# Recognition of a DNA topology modulation protein by a minibinder

The target was a DNA topology modulation protein from Bacillota.

Target sequence: MEKIVVLGNSGSGKSTLTKKMADILKIPYLHLDTIVWKHDWQEKELDQIENTIYQFIQQKQWICDGNFLKKASERFAQCDTIIFLDMNRWLCFFRVIKRYFKYKNKPRESRSVLCNEKLDSSFLKWVRTDFYKQSRPKILELCSNSNKNVIILKNKKEVNKFLTSLVNQNSN

Starting binder sequence: SLIKFAEKRLEIYEMVKEKLYELLKKGIKSAKAKIKVKHDGKTYKFEVNYDFDDDGELDQSFSEDETYLDKEVDKELDEAN

Predicted starting complex, target first:
């Protein structure tokens, strides 16, 4: 696997998995959530985000996390592997809240991810409910219709087994 | 509010985790346990299948009852509307 897309709910651990895989494989990575939240929602900045993603996926090897099925759809044409962290909604729900309270009293620079992920009832409803009603079916359809290498991980045990297998394959 | 509900649940889960860490100190890395904790004058009872990984961290997959959580969260979401 050389060009990898990682999908999952907020709180599923997709950015942690991406970072660990990038370290094991010695390849560049991109967290789409940090780019989207860092740039304003204006149309001009959306074009810049799309161009940044396009330039990133031109590399020989890469790993990119973030759901953005429509806005960053070119990743799926170029990837060889799709990983979906299909984690329990309550695990995701409480991880998001735990992260918010962990960083609530920290300096602004260390809270940049939390500042871009607004914590309110609407977002929590998305994490617990709307992701599973709207995004998950679309992700599963993408996975089932894909001719790519598809890996679906449903719990911490499966993630750890996958990472161990990856380390063994990528021995130096 | 939903955020306050979730914060309270996290505090209760941390109390459960502390009691499970006592079992880890005894060398019991996985088992089925009945855990009782007290928070704000209320007693909460859990039946937990726990598993500590190799770094001694408790997997957050344990929960008391998803049906209960669904009911309470739906209640808080309806009140927010």
């Amino acid at each position: 696997m050389e060009k990898i897309v990682v999908l999952g709910n907020s709180g599923s651990g997709k950015s942690t998995l991406t970072k660990k895989m990038a370290d094991i494989l010695k390849i560049p990575y991109l967290h789409l959530d940090t780019i989207v939240w860092k740039h304003d929602w204006q149309e001009k900045e959306l074009d810049q985000i799309e161009n940044t993603i396009y330039q990133f996926i031109q590399q020989k090897q890469w790993i990119c996390d973030g759901n953005f099925l429509k806005k960053a759809s070119e990743r799926f044409a170029q990837c060889d592997t799709i990983i979906f962290l299909d984690m329990n909604r309550w695990l995701c729900f409480f991880r998001v809240i735990k992260r918010y309270f962990k960083y609530k009293n920290k300096p602004r620079e260390s809270r940049s991810v939390l500042c871009n992920e607004k914590l309110d009832s609407s977002f929590l409803k998305w994490v617990r409910t709307d992701f599973y009603k709207q995004s998950r079916p679309k992700i599963l359809e993408l996975c089932s219709n894909s001719n790519k290498n598809v890996i679906i991980l449903k719990n911490k045990k499966e993630v750890n087994k996958f990472l161990t297998s990856l380390v063994n394959q990528n021995s130096n | 509010s939903l955020i306050k509900f979730a914060e309270k649940r996290l505090e209760i889960y941390e109390m459960v985790k502390e009691k499970l860490y006592e079992l880890l100190k005894k060398g019991i890395k996985s088992a089925k346990a009945k855990i009782k904790v007290k928070h704000d004058g209320k007693t909460y009872k859990f039946e937990v299948n726990y598993d500590f990984d190799d770094d001694g961290e408790l997997d957050q997959s344990f929960s008391e009852d998803e049906t209960y959580l669904d009911k309470e969260v739906d209640k808080e979401l309806d009140e927010a509307n």

All structures and binding effects described here were computed, and none was measured.

## The helical contacts

Predicted affinity fell with the binder mutations L2P/I3Q/A80Y. In the starting design, L2 and I3 began helix 1, with L2 resting on the target's F93 and L124 and I3 on its F101. A80, in helix 2, only grazed the target's S121. The mutant could not be placed on the target with confidence. Trading hydrophobic side chains for proline and glutamine may have weakened the hold of helix 1, but no single mutation could be blamed.

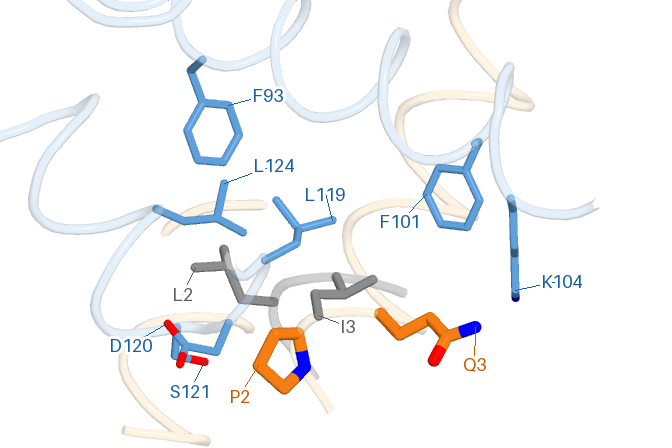
Binder mutations L2P and I3Q, laid onto the earlier pose near target F93, F101 and L124, with old side chains in gray, new ones in orange and target residues in blue. Each close-up shows one of several predicted models, with close polar atoms joined by dashes; some don't hold up in repeat predictions, and the text doesn't count them.

The mutant E57Y/E66M/D70E also ranked worse than the starting design, which remained the incumbent. The binder's E57 had lain at the fringe of target K156, while E66, in a loop, had hydrogen-bonded to target N88 and leaned on W90. D70 of helix 2 had packed against the same tryptophan and held target R128 through a salt bridge and a backbone hydrogen bond. Glutamate keeps that charge but extends its reach, which might disturb such a pairing. With no reliable pose for the mutant, the cause stayed open.

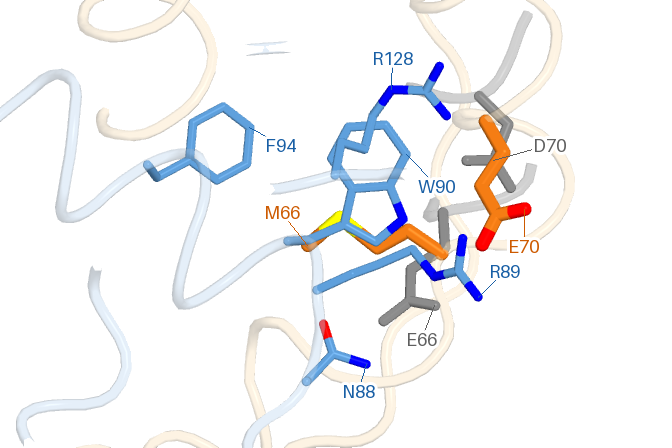
Binder mutations D70E and E66M beside target N88, W90 and R128.

## Strand 3 and the adjoining loop

Q60M brought a large predicted gain and became the incumbent. In strand 3 of the binder, the glutamine had brushed target K98, and the methionine made only glancing contact with target N88. The binder as a whole, however, shifted. Its L2 moved from target L124 to L119 and D120, its F5 met target F93, and its R9 and L10 gave up their packing on target F94. The gain belonged to this one mutation, though its direct contacts did not explain it. A flexible, nonpolar side chain may have favored a better seating of the whole binder.

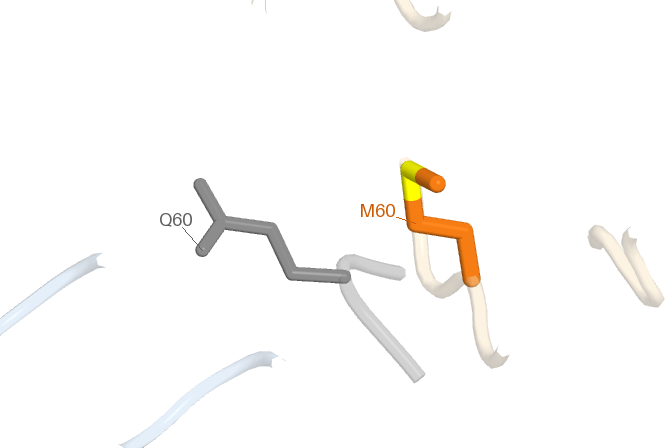
Binder mutation Q60M, with the old binder laid onto the new pose and no target residue near enough to be drawn.

Predicted binding was much weaker with E66N/D70N. In the incumbent, the binder's D70 formed salt bridges with target R89 and R128, and E66 just reached R89. Afterward N70 only skimmed target W90 and R128, and N66 had no lasting contact. Helix 1 also lost its packing on target I97 through A6 and L10, although R9 moved onto that residue and strand 3 gained contacts with target N88. Removing negative charge beside the arginines was the likeliest cause, since asparagine has the shape of aspartate but cannot form an ion pair.

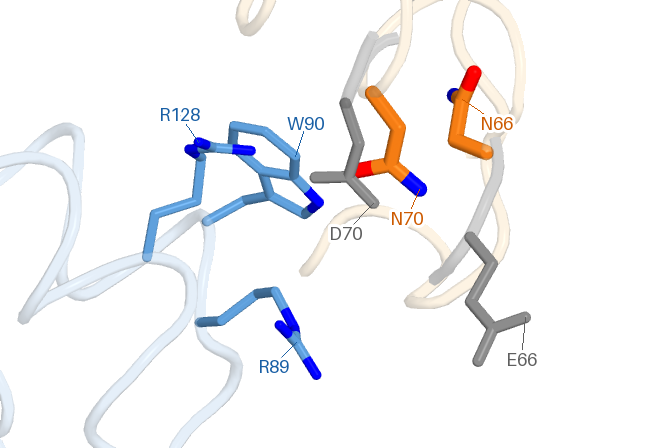
Binder mutations D70N and E66N beside target R89, W90 and R128.

A large predicted loss followed from L58Q/D65L/L69F. The binder's L58 had made a backbone hydrogen bond to target K156, D65 had no steady partner, and L69 of helix 2 had packed on target W90. The mutant yielded no dependable pose. A rigid phenyl ring might have fitted poorly where leucine met the tryptophan, or the polarity swaps at 58 and 65 might have unsettled the strand and loop.

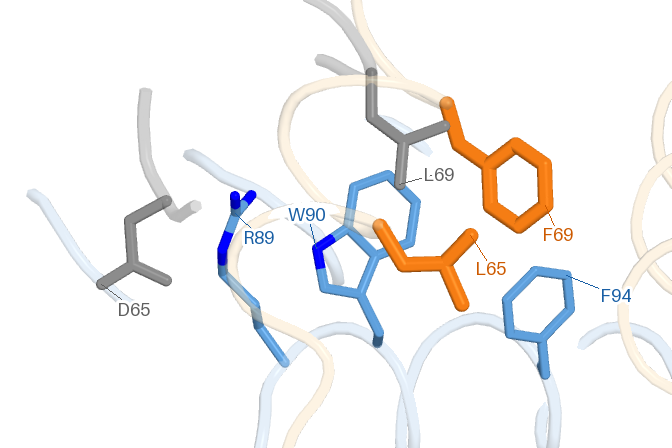
Binder mutations L69F and D65L, laid onto the earlier pose near target R89, W90 and F94.

## The aromatic face and its rim

I3E/R9W/D78E ranked better, and all three mutations joined Q60M in the new incumbent. The binder's I3 had packed on target F101. Glutamate kept that contact, added target Y100 and formed a salt bridge with target K104, a natural arrangement for a side chain with a nonpolar stem and a charged tip. At binder position 9, arginine had scarcely reached target F94, whereas tryptophan packed against it. Position 78 had no steady contact in either form. Elsewhere, the binder's F5 gained target L124, S61 and F62 engaged target N88, and L10 left target I97. Positions 3 and 9 were the plausible sources of the gain, but their shares could not be separated.

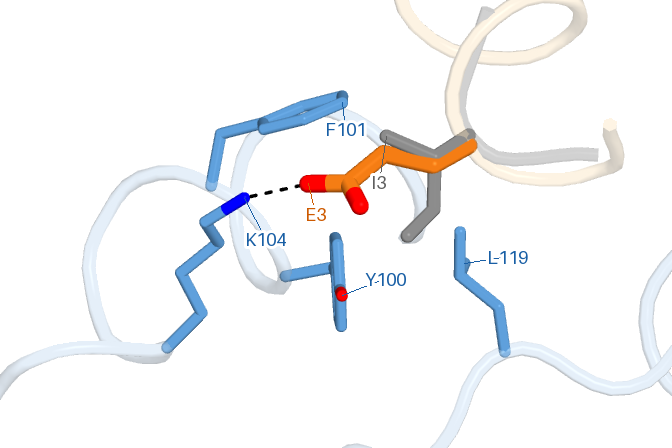
Binder mutation I3E beside target Y100, F101 and K104.

With S61T/F62Y, predicted affinity fell sharply. Both strand 3 positions kept their partners: T61 packed on target N88, and Y62 retained the backbone hydrogen bond to N88 and the packing on target W90 and F94. A few contacts appeared elsewhere, and the salt bridge from binder E14 to target K98 disappeared. These changes hardly accounted for so large a loss. The tyrosine hydroxyl may have been costly to bury among aromatic rings, or the branched threonine may have crowded the strand.

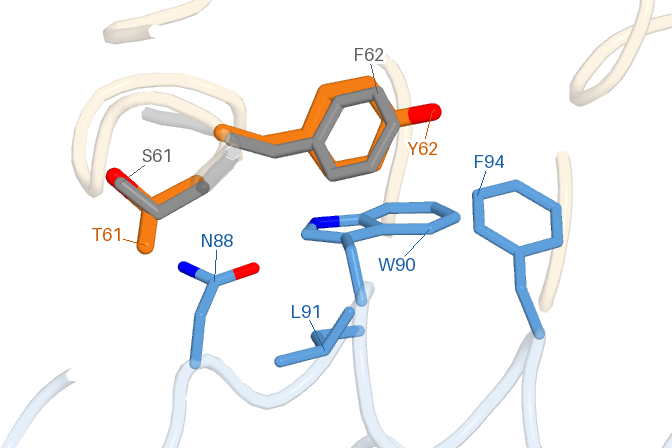
Binder mutations F62Y and S61T beside target N88, W90, L91 and F94.

L2E/D59S/D74N was a far poorer predicted binder than the incumbent. At binder position 2, glutamate lost the leucine's packing on target L119 and stayed beside the acidic D120, though it gained a hydrogen bond to the backbone of S121. The binder's D59 had packed on target N155 and K156 and hydrogen-bonded to the backbone of K156 and K157, while the shorter serine barely reached K156. N74 exchanged a salt bridge with target R128 for a hydrogen bond to T129. Each mutation gave up something, and new packing by the binder's W9 and Y13 evidently did not compensate.

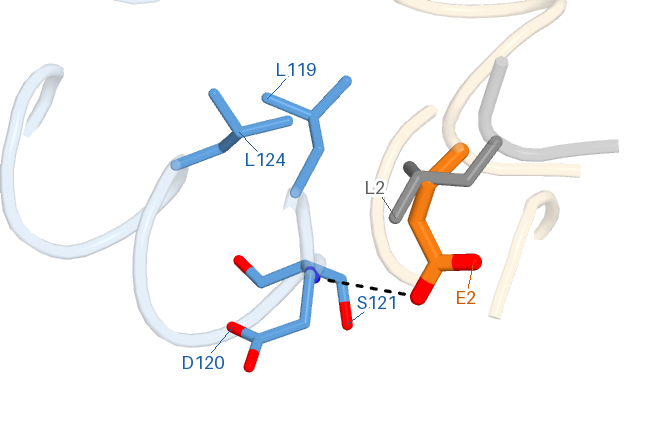
Binder mutation L2E beside target L119, D120, S121 and L124.

The mutant L2M/E66G ranked worse. Methionine at binder position 2 stayed on target D120 and S121 but, like glutamate, missed L119, suggesting that leucine's branched shape suited this spot. In the binder's loop, E66 had packed on target W90, and glycine was left with only faint contact to W90 and R89. Thinner packing at either position, or a floppier loop, could have caused the predicted loss.

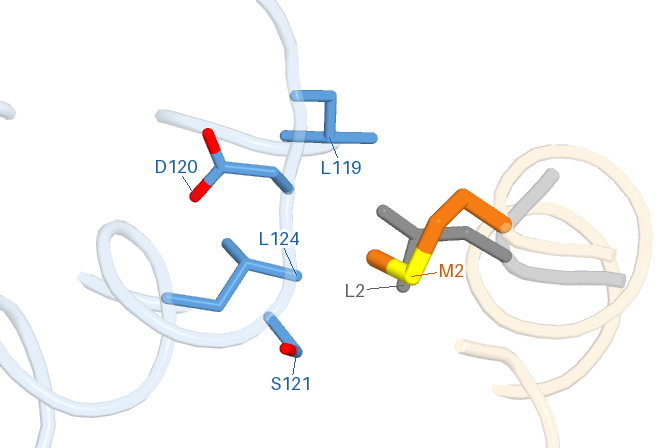
Binder mutation L2M beside target L119, D120 and S121.

## The outer strands and the surroundings of W90

E47K left predicted affinity about the same, and the incumbent stood. Neither side chain at this strand 2 position held a steady contact with the target, which probably explained why a charge reversal was tolerated. The salt bridge between binder E14 and target K98 vanished here too, so its loss alone was a poor explanation for the setbacks in other mutants.

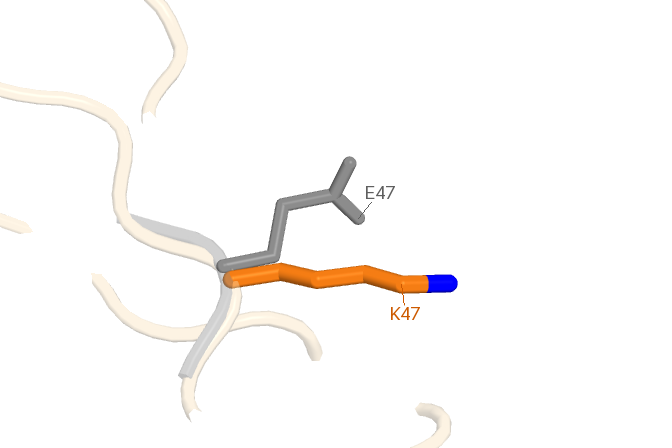
Binder mutation E47K, with no target residue close enough to be shown.

Predicted binding grew stronger with K36S/E66M, and both mutations were carried forward in a new incumbent. Binder position 36, in strand 1, had no steady target contact before or after. At position 66, methionine packed on target W90 as glutamate had, so the contacts did not explain the gain. A nonpolar, sulfur-containing side chain may have suited the indole ring better than a carboxylate did, although K36S could have contributed indirectly. E66M had also been part of the lower-ranked E57Y/E66M/D70E, so its value apparently depended on the surrounding sequence or was masked there.

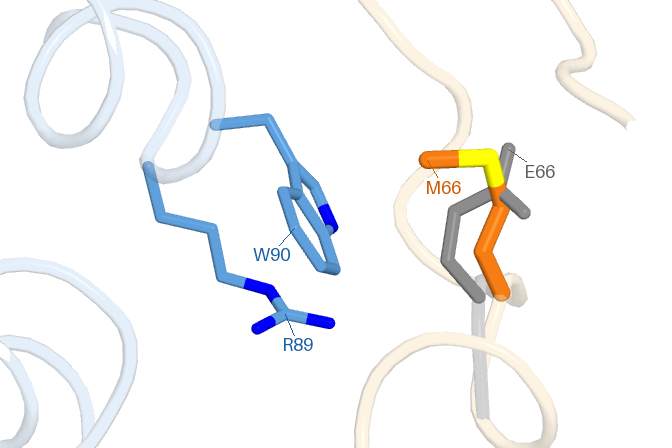
Binder mutation E66M beside target R89 and W90.

L69G caused a steep predicted loss. The binder's leucine had packed on target W90, and glycine made no lasting contact. As a lone mutation, this showed directly that the position mattered in the model. Glycine both removes nonpolar surface and tends to destabilize helices, so the cost may have come from the uncovered tryptophan, a weakened helix 2, or both.

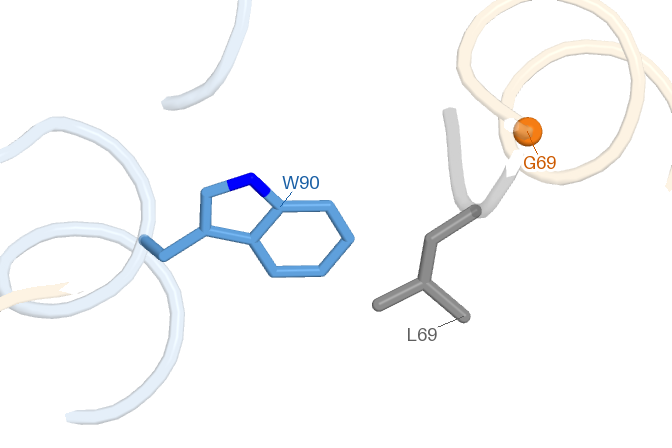
Binder mutation L69G beside target W90.

M60W/L69F/L77D ranked far below the incumbent. The binder's M60 by then packed on target L91, and the bulkier tryptophan lost that contact. F69 still packed on target W90, while D77 traded leucine's contact with target S121 for a salt bridge to R128. In helix 1, W9 gained new partners, but E3 lost target F101. The extra ion pair did not rescue the mutant, and poor accommodation of the larger rings was one possible reason.

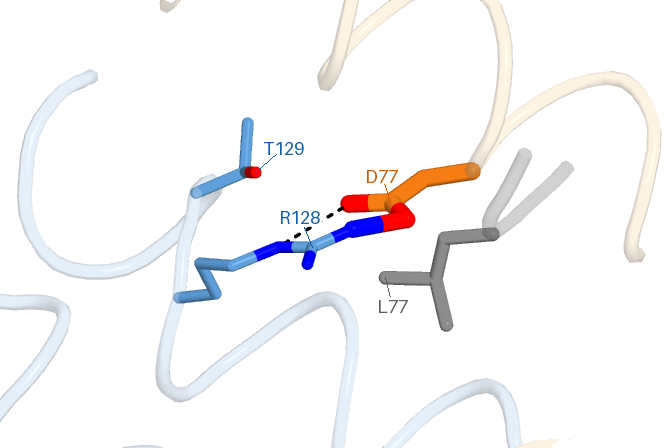
Binder mutation L77D near target R128 and T129, with the old binder laid onto the new pose.

## Acidic side chains at the edges

Predicted affinity dropped with E3D/L10T/L58F. The shorter aspartate at binder position 3 hydrogen-bonded to target Y100 but lost glutamate's ring packing and its salt bridge to K104. T10 kept the leucine's contacts with target K98 and F101, although threonine is smaller and less favorable in a helix. F58, like L58, only brushed target K156. The lost reach at position 3 was the most visible explanation, but it was not tested alone.

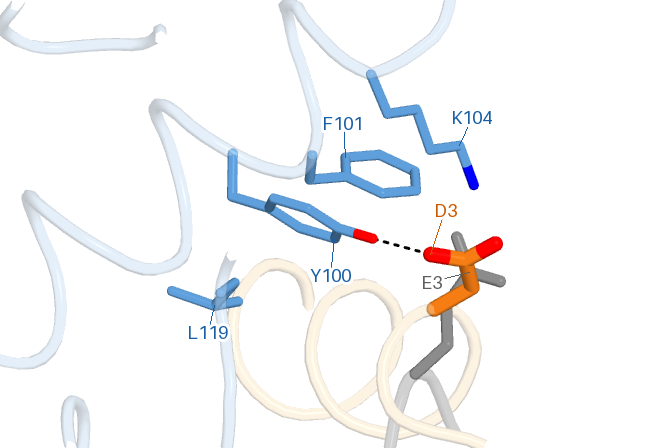
Binder mutation E3D beside target Y100, F101 and K104.

D74E ranked about level with the incumbent and was not kept. The binder's aspartate had formed a salt bridge with target R128, whereas glutamate only grazed it. That particular bridge therefore seemed dispensable, at least while the position stayed acidic.

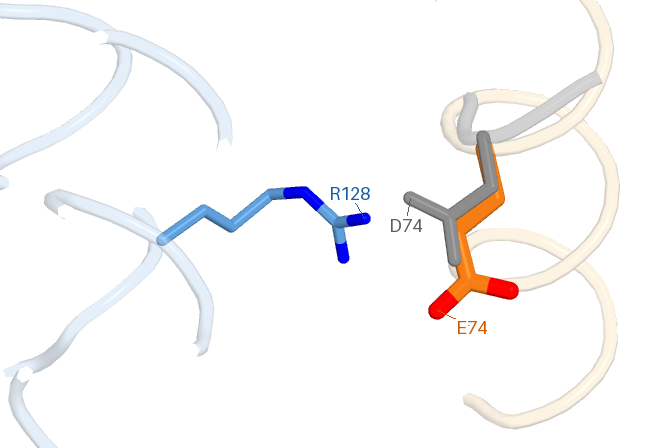
Binder mutation D74E beside target R128.

## What the target wanted from a binder

The best design overall combined I3E/R9W/K36S/Q60M/E66M/D78E. It ranked far better than the starting design, and its interface was predicted with confidence.

Final binder sequence: SLEKFAEKWLEIYEMVKEKLYELLKKGIKSAKAKISVKHDGKTYKFEVNYDFDDDGELDMSFSEDMTYLDKEVDKELEEAN

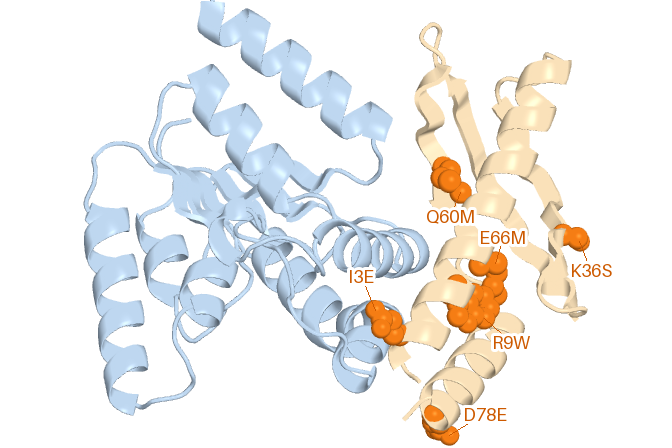
The whole final complex, with the target in pale blue, the binder in pale orange and the side chains that differ from the start as orange spheres.

The predictions favored nonpolar cover for the target's aromatic face. The binder's F62, M66, L69 and V73 surrounded target W90, while W9, Y13 and F62 met F94, and F5, A6 and L10 lay along F93, I97 and F101. Leucine at binder position 2 reached target L119. The firmest evidence, from single mutations, supported methionine at 60, finally resting on target L91, and leucine at 69.

Around that face, the predictions favored acidic binder residues of suitable length: glutamate at 3 for target K104, aspartate at 70 for R89 and R128, and aspartate at 59 for the backbone of K156 and K157. Position 74 accepted either acid, and 47 tolerated a charge reversal.

The clearest change to avoid was glycine at binder position 69. Mutants that neutralized 59, 70 or 74, replaced L2, shortened E3, or put larger or more polar rings at 60, 62 or 69 were also poorer predicted binders, though each of those changes came with others and remained a suspect only.